Nanobody mutations at the surface of a head-to-tail connector protein

The target is a head-to-tail connector protein, or possibly one domain of it, and the binder is a nanobody of 121 residues.

Target sequence: MIFARPVWADNRKSPLPDVIPLREAPFAGDGIRLQNGAELLVIRRTFLELPDDPAQASGHVDLILTVREK

Starting nanobody: QVQLQESGGGLVQPGGSLRLSCAASGFTGEILSMSWVRQAPGKGLEVVSDINVVVVSIYYADSVRGRFTISRDNAKNTLYLQMNSLKPEDTAVYYCAKAEMTSSGRPRKYRGPGTQVTVSS

Residues are numbered sequentially along each chain, not by an antibody scheme. The target site combines strand residues, including Phe3, Ile20, Pro21, Ile32 and Arg33, with loop residues such as Met1, Pro17, Asp18, Val19, Arg23 and Gln35. All structures and binding outcomes here are computational estimates, and none has been measured.

Each design is made from, and compared with, the current lead, which is initially the starting nanobody.

1. L32W+G105W is predicted to diminish binding. In the current lead, binder Leu32 in CDR1 rests against target Phe3 and Pro21, while binder Gly105 in CDR3 makes a backbone hydrogen bond to target Arg5. Two tryptophans may crowd these positions, but the design yields no reliable pose to confirm this.

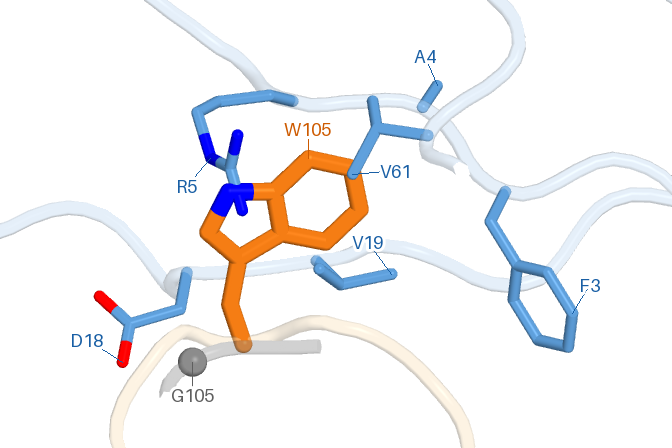
G105W overlaid on the lead's pose near target Phe3, Arg5 and Asp18, with the old side chain gray, the new one orange and target residues blue. Here and below, any dashes link polar atoms that lie close in one sampled model; the text counts only contacts that most of the models share.

2. S33G+N52D underperforms in silico. Binder Ser33 and Asn52 both touch target Pro21, and the asparagine hydrogen-bonds to its backbone. Aspartate cannot donate that bond and glycine has no side chain, so either loss could matter, although the new arrangement is uncertain.

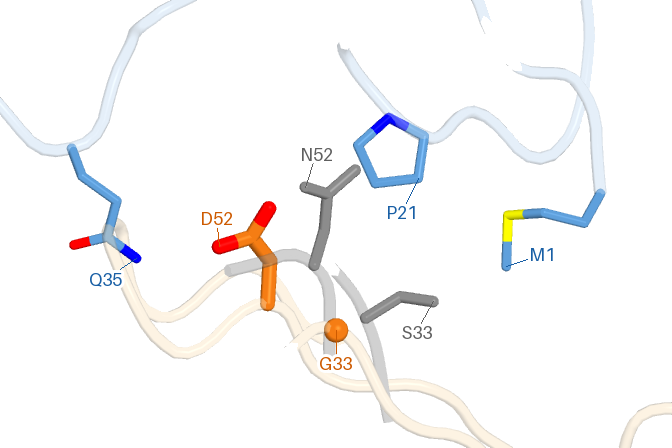
S33G+N52D overlaid on the lead's pose, with target Met1, Pro21 and Gln35.

3. With L32D+S33G, predicted binding is weaker. The design cannot be placed with confidence, but in the old pose it would put a charge against nonpolar target Phe3 and Pro21, which is probably costly. It also removes the neighbouring binder serine.

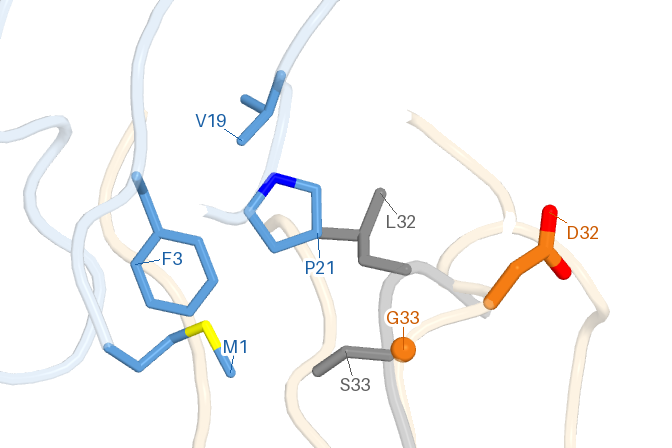
L32D+S33G superimposed on the lead's pose beside target Phe3, Val19 and Pro21.

4. Y59T+R108L is predicted to be damaging. Binder Tyr59 lies against target Arg23 and hydrogen-bonds to it, whereas binder Arg108 only grazes target Ser58. Threonine may be too short to replace the tyrosine, though no dependable structure emerges to show it.

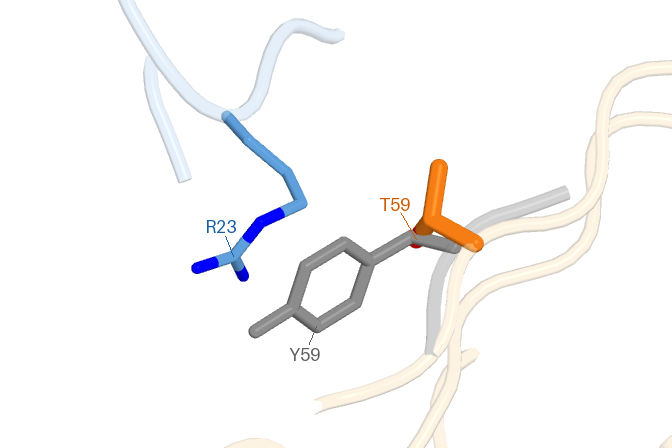
Y59T overlaid on the lead's pose next to target Arg23.

5. Predicted binding is weaker for V54T+R108N. Binder Val54 in CDR2 nestles among target Pro17, Ile20 and Pro21, and its backbone pairs with that of target Gln35. Threonine has a similar shape but brings a hydroxyl that may suit this nonpolar patch poorly. The pose is unresolved, and losing binder Arg108 could also contribute.

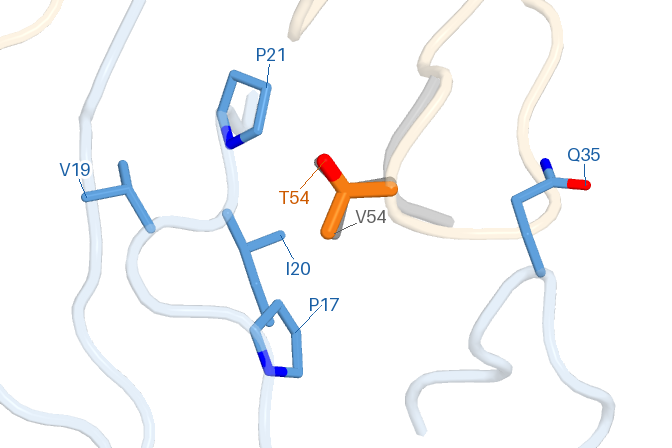
V54T among target Pro17, Ile20, Pro21 and Gln35.

6. L32R+V55I underperforms the current lead in silico. Isoleucine is a conservative replacement for binder Val55, which touches target Ile32. Arginine at binder position 32 introduces charge beside target Phe3 and Pro21, making it the likelier culprit, although the new contacts cannot be assigned.

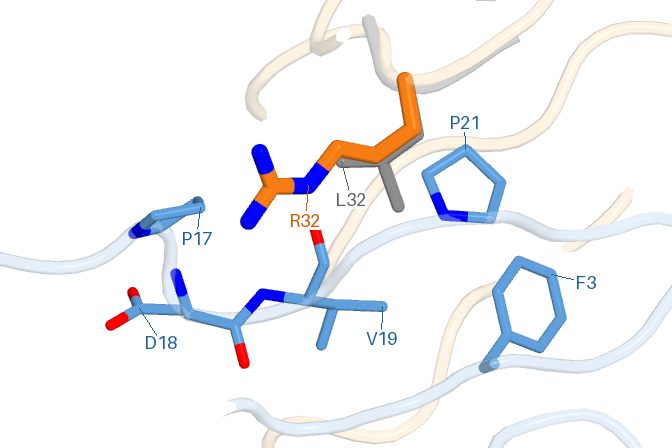
L32R superimposed on the lead's pose near target Phe3, Asp18, Val19 and Pro21.

7. V55I+M101L is predicted to boost binding greatly. Binder Ile55 still meets target Ile32, and binder Leu101 in CDR3 lies against target Asp18 and Val19 as methionine did. These unchanged partners do not explain so large a gain. A closer hydrophobic fit is plausible, but neither mutation can be credited alone. Both are carried forward in the current lead.

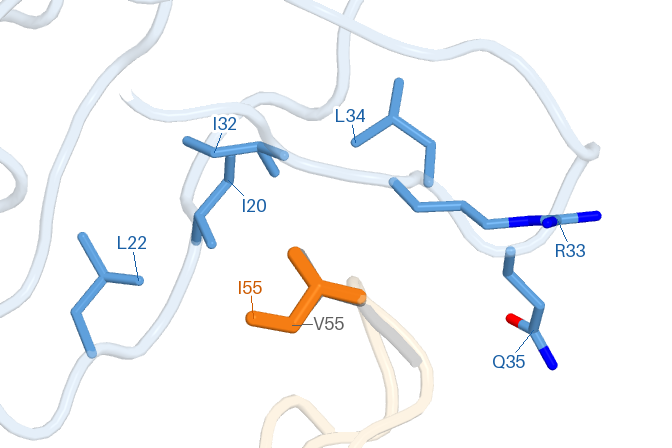
V55I with target Ile20, Leu22, Ile32 and Leu34.

8. S33L+V54F is predicted to be severely damaging. Both mutations enlarge binder side chains that touch target Pro21, and no credible complex results. One possibility is that phenylalanine overfills the space that valine occupies between target Pro17, Ile20 and Pro21.

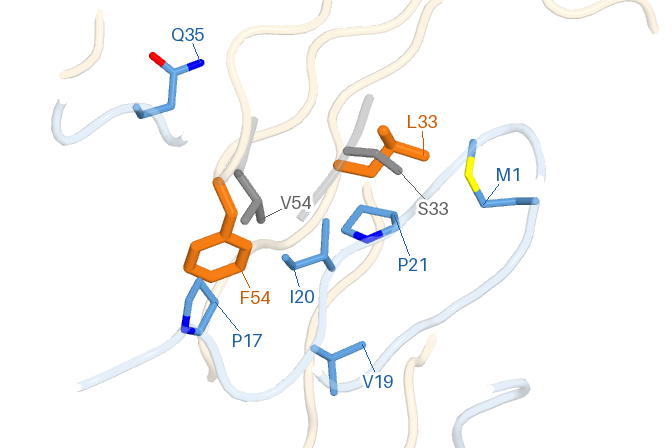
S33L+V54F beside target Met1, Pro17, Ile20 and Pro21.

9. With V54W+P107Y, predicted binding is far weaker. Tryptophan demands still more room at binder position 54, while tyrosine replaces binder Pro107, which contacts target Phe3, Val19 and Gly59. Crowding or a less rigid CDR3 could be responsible, but the binding geometry is undetermined.

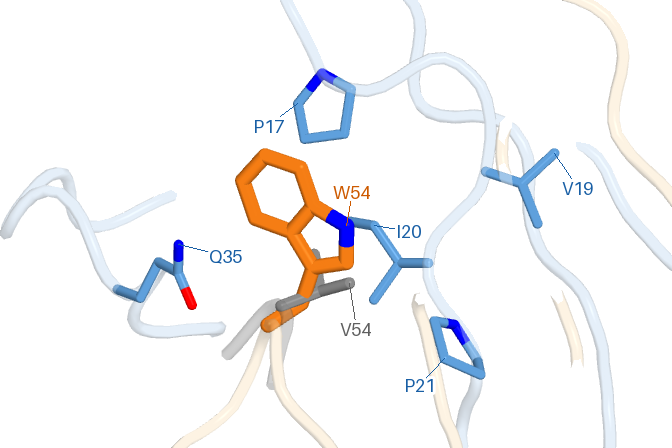
V54W with target Pro17, Val19, Ile20 and Pro21.

10. D50S+N52Q underperforms by a wide margin in silico. Binder Asp50, salt-bridged to target Arg23 at the start, only brushes it in the current lead. Serine removes that complementary charge, and the longer glutamine may misalign the hydrogen bond from binder position 52 to target Pro21. No trustworthy pose distinguishes these explanations.

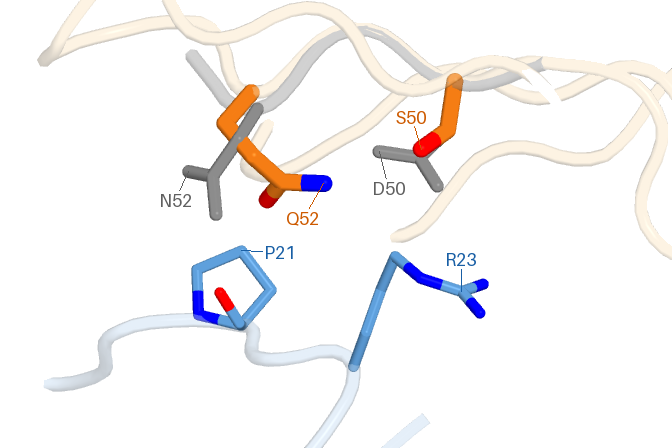
D50S+N52Q overlaid on the lead's pose, with target Pro21 and Arg23.

11. L32W+L101H is predicted to diminish binding sharply. Binder Leu32 now contacts target Phe3, Val19 and Pro21, and binder Leu101 shares target Val19. A bulky indole and a polar imidazole may fit this surface less well than two leucines, though where they would sit is unclear.

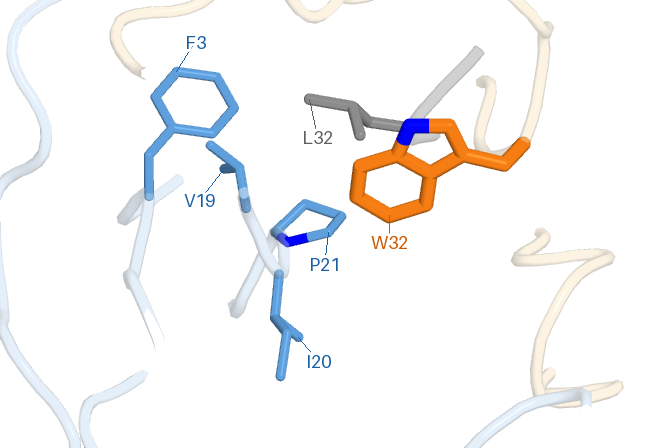
L32W superimposed on the lead's pose against target Phe3, Val19 and Pro21.

12. For V56N+L101K, predicted binding is much weaker. Binder Val56 leans on target Gln35, and binder Leu101 on target Asp18 and Val19. Asparagine and lysine could in principle find polar partners here, yet no convincing pose appears. Such pairing may not repay the loss of nonpolar packing.

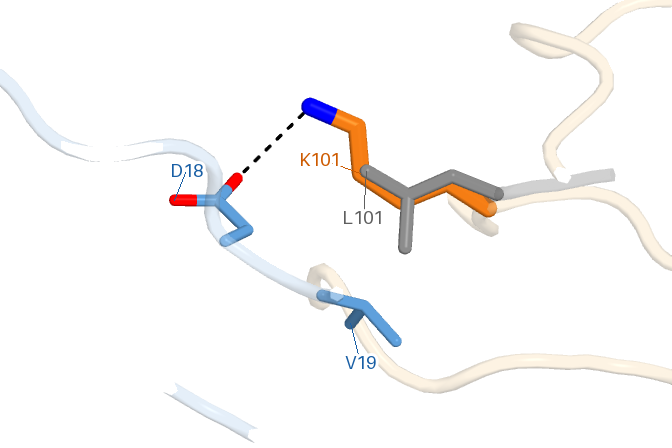
L101K near target Asp18 and Val19.

13. S33G+K109E is predicted to be damaging. Binder position 33 loses target Pro21 and finds no consistent replacement. Binder Glu109 keeps the lysine's contact with target Phe3 and adds target Met1, but the backbone hydrogen bond from binder Gly105 to target Arg5 disappears. The losses may outweigh the added contact.

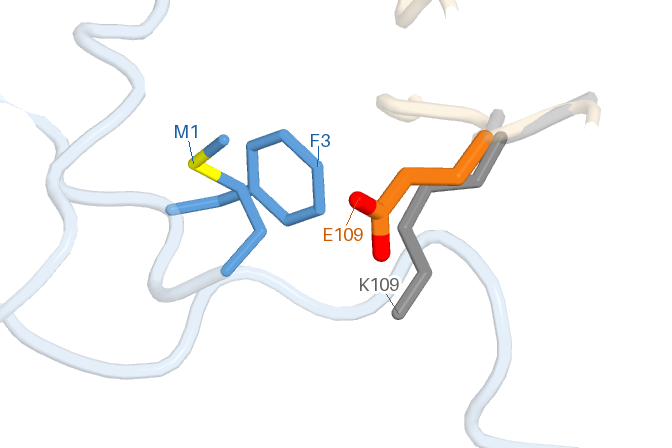
K109E with target Met1 and Phe3.

14. S33L+V53G outperforms the current lead in silico. Binder Leu33 reaches target Met1, where serine touched target Pro21, and binder position 53 still only skims target Gln35. Elsewhere, binder Asp50 regains its salt bridge to target Arg23, binder Asn52 adds a backbone hydrogen bond to target Gln35, and binder Ile55 gains target Ile20. Binder Leu32, Ala99 and Leu101 lose target Val19, Phe3 and Asp18, respectively. Glycine may let CDR2 settle differently, but its effect cannot be separated from the leucine's. Both mutations are kept. Since S33L also appears in design 8, V54F becomes the stronger suspect there.

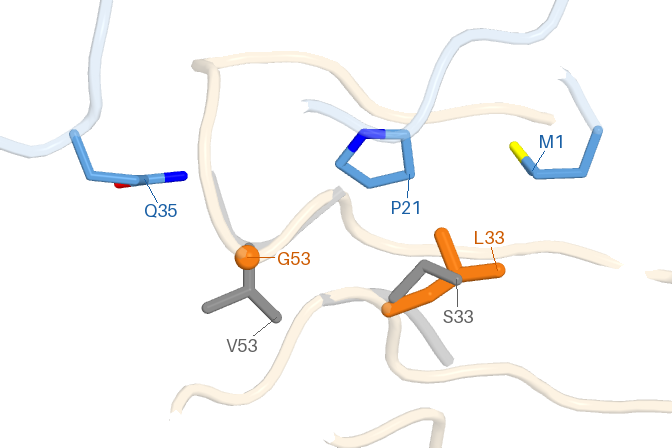
S33L+V53G alongside target Met1, Pro21 and Gln35.

15. A99V+G105T is predicted to be advantageous. Binder Val99 reaches target Phe3, which alanine no longer contacted reliably, and binder Leu32 recovers target Val19. Binder Thr105, like the glycine before it, scarcely meets target Gly59. Fuller hydrophobic packing is a reasonable explanation, though neither mutation is tested alone. Both join the current lead.

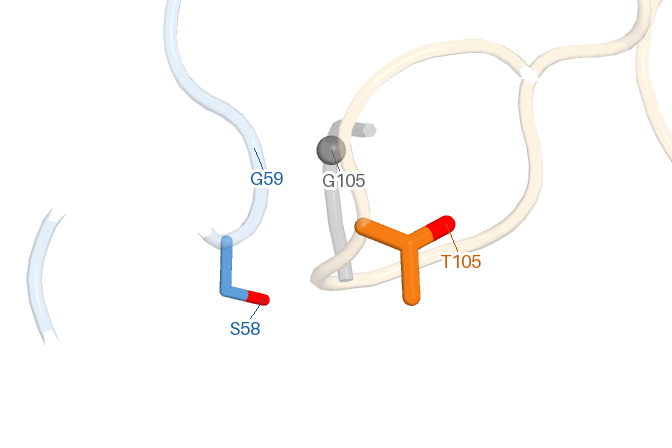
G105T near target Ser58 and Gly59, with the previous binder overlaid on the new pose.

16. N52V+Y59E is predicted to be highly damaging. Valine cannot reproduce the side-chain hydrogen bond from binder Asn52 to the backbone of target Pro21. Glutamate might attract target Arg23, but it removes the ring of binder Tyr59 that rests there. Without a well-defined pose, either loss remains a candidate.

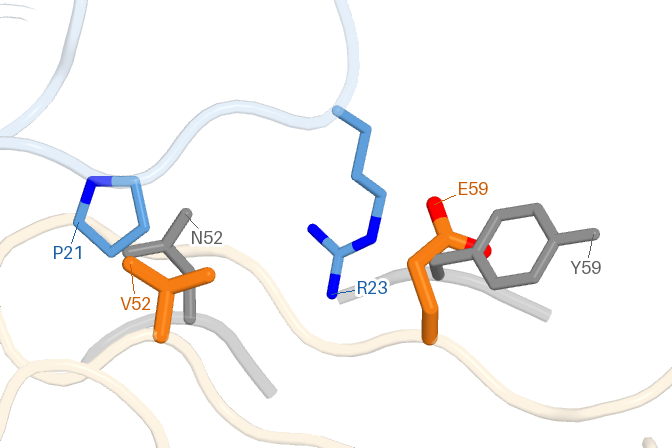
N52V+Y59E with target Pro21 and Arg23.

17. V54A+L101R underperforms heavily in silico. Binder Ala54 keeps only target Ile20, losing target Pro17, Pro21 and the backbone hydrogen bond with Gln35. Binder Arg101 retains target Val19 and forms a salt bridge with target Asp18, but also approaches the positive charge of target Arg5. Lost packing and repulsion probably outweigh the new bridge.

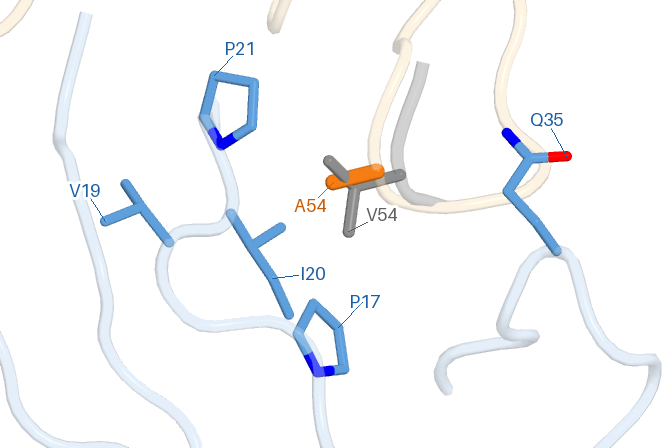
V54A among target Pro17, Ile20, Pro21 and Gln35.

The best overall is design 15, which carries S33L+V53G+V55I+A99V+M101L+G105T. Its interface is modelled with confidence, and its predicted binding is far stronger than that of the starting nanobody.

Final sequence: QVQLQESGGGLVQPGGSLRLSCAASGFTGEILLMSWVRQAPGKGLEVVSDINGVIVSIYYADSVRGRFTISRDNAKNTLYLQMNSLKPEDTAVYYCAKVELTSSTRPRKYRGPGTQVTVSS

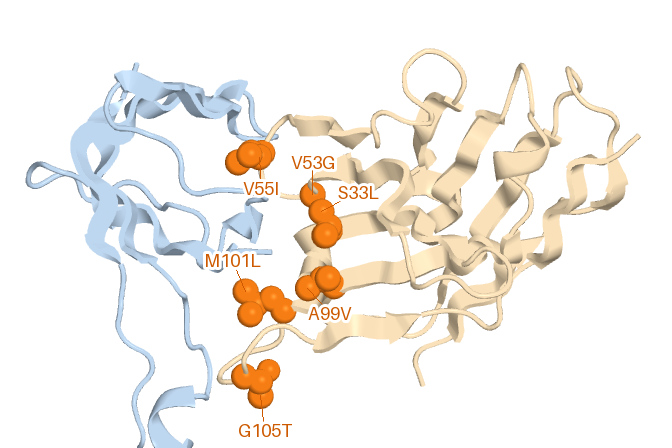
The whole final complex, with the target pale blue, the binder pale orange and side chains that differ from the start as orange spheres.

For this target, the predictions favor aliphatic side chains of moderate size over the nonpolar surface. Binder Leu32, Val99 and Pro107 gather around target Phe3, while binder Leu33 and Leu101 cover target Met1 and Val19. In CDR2, binder Val54 and Ile55 together cover target Pro17, Ile20, Pro21 and Ile32.

The favored polar contacts surround this packing. Binder Asn52 donates a hydrogen bond to the backbone of target Pro21, and the backbone of binder residues 54 to 56 bonds to target Arg33 and Gln35. An acid at binder position 50 and an aromatic ring at 59 hold target Arg23, while binder Arg106 engages target Phe3, His60 and Asp62.

The predictions disfavor designs with charge or tryptophan at binder position 32, glycine at 33, replacements for Asn52, aromatic, polar or smaller residues at 54, and histidine or basic residues at 101. Because the mutations come in pairs, these are patterns rather than isolated effects. Taken together, they favor keeping snug packing and backbone hydrogen bonds over trading them for extra bulk or a possible salt bridge.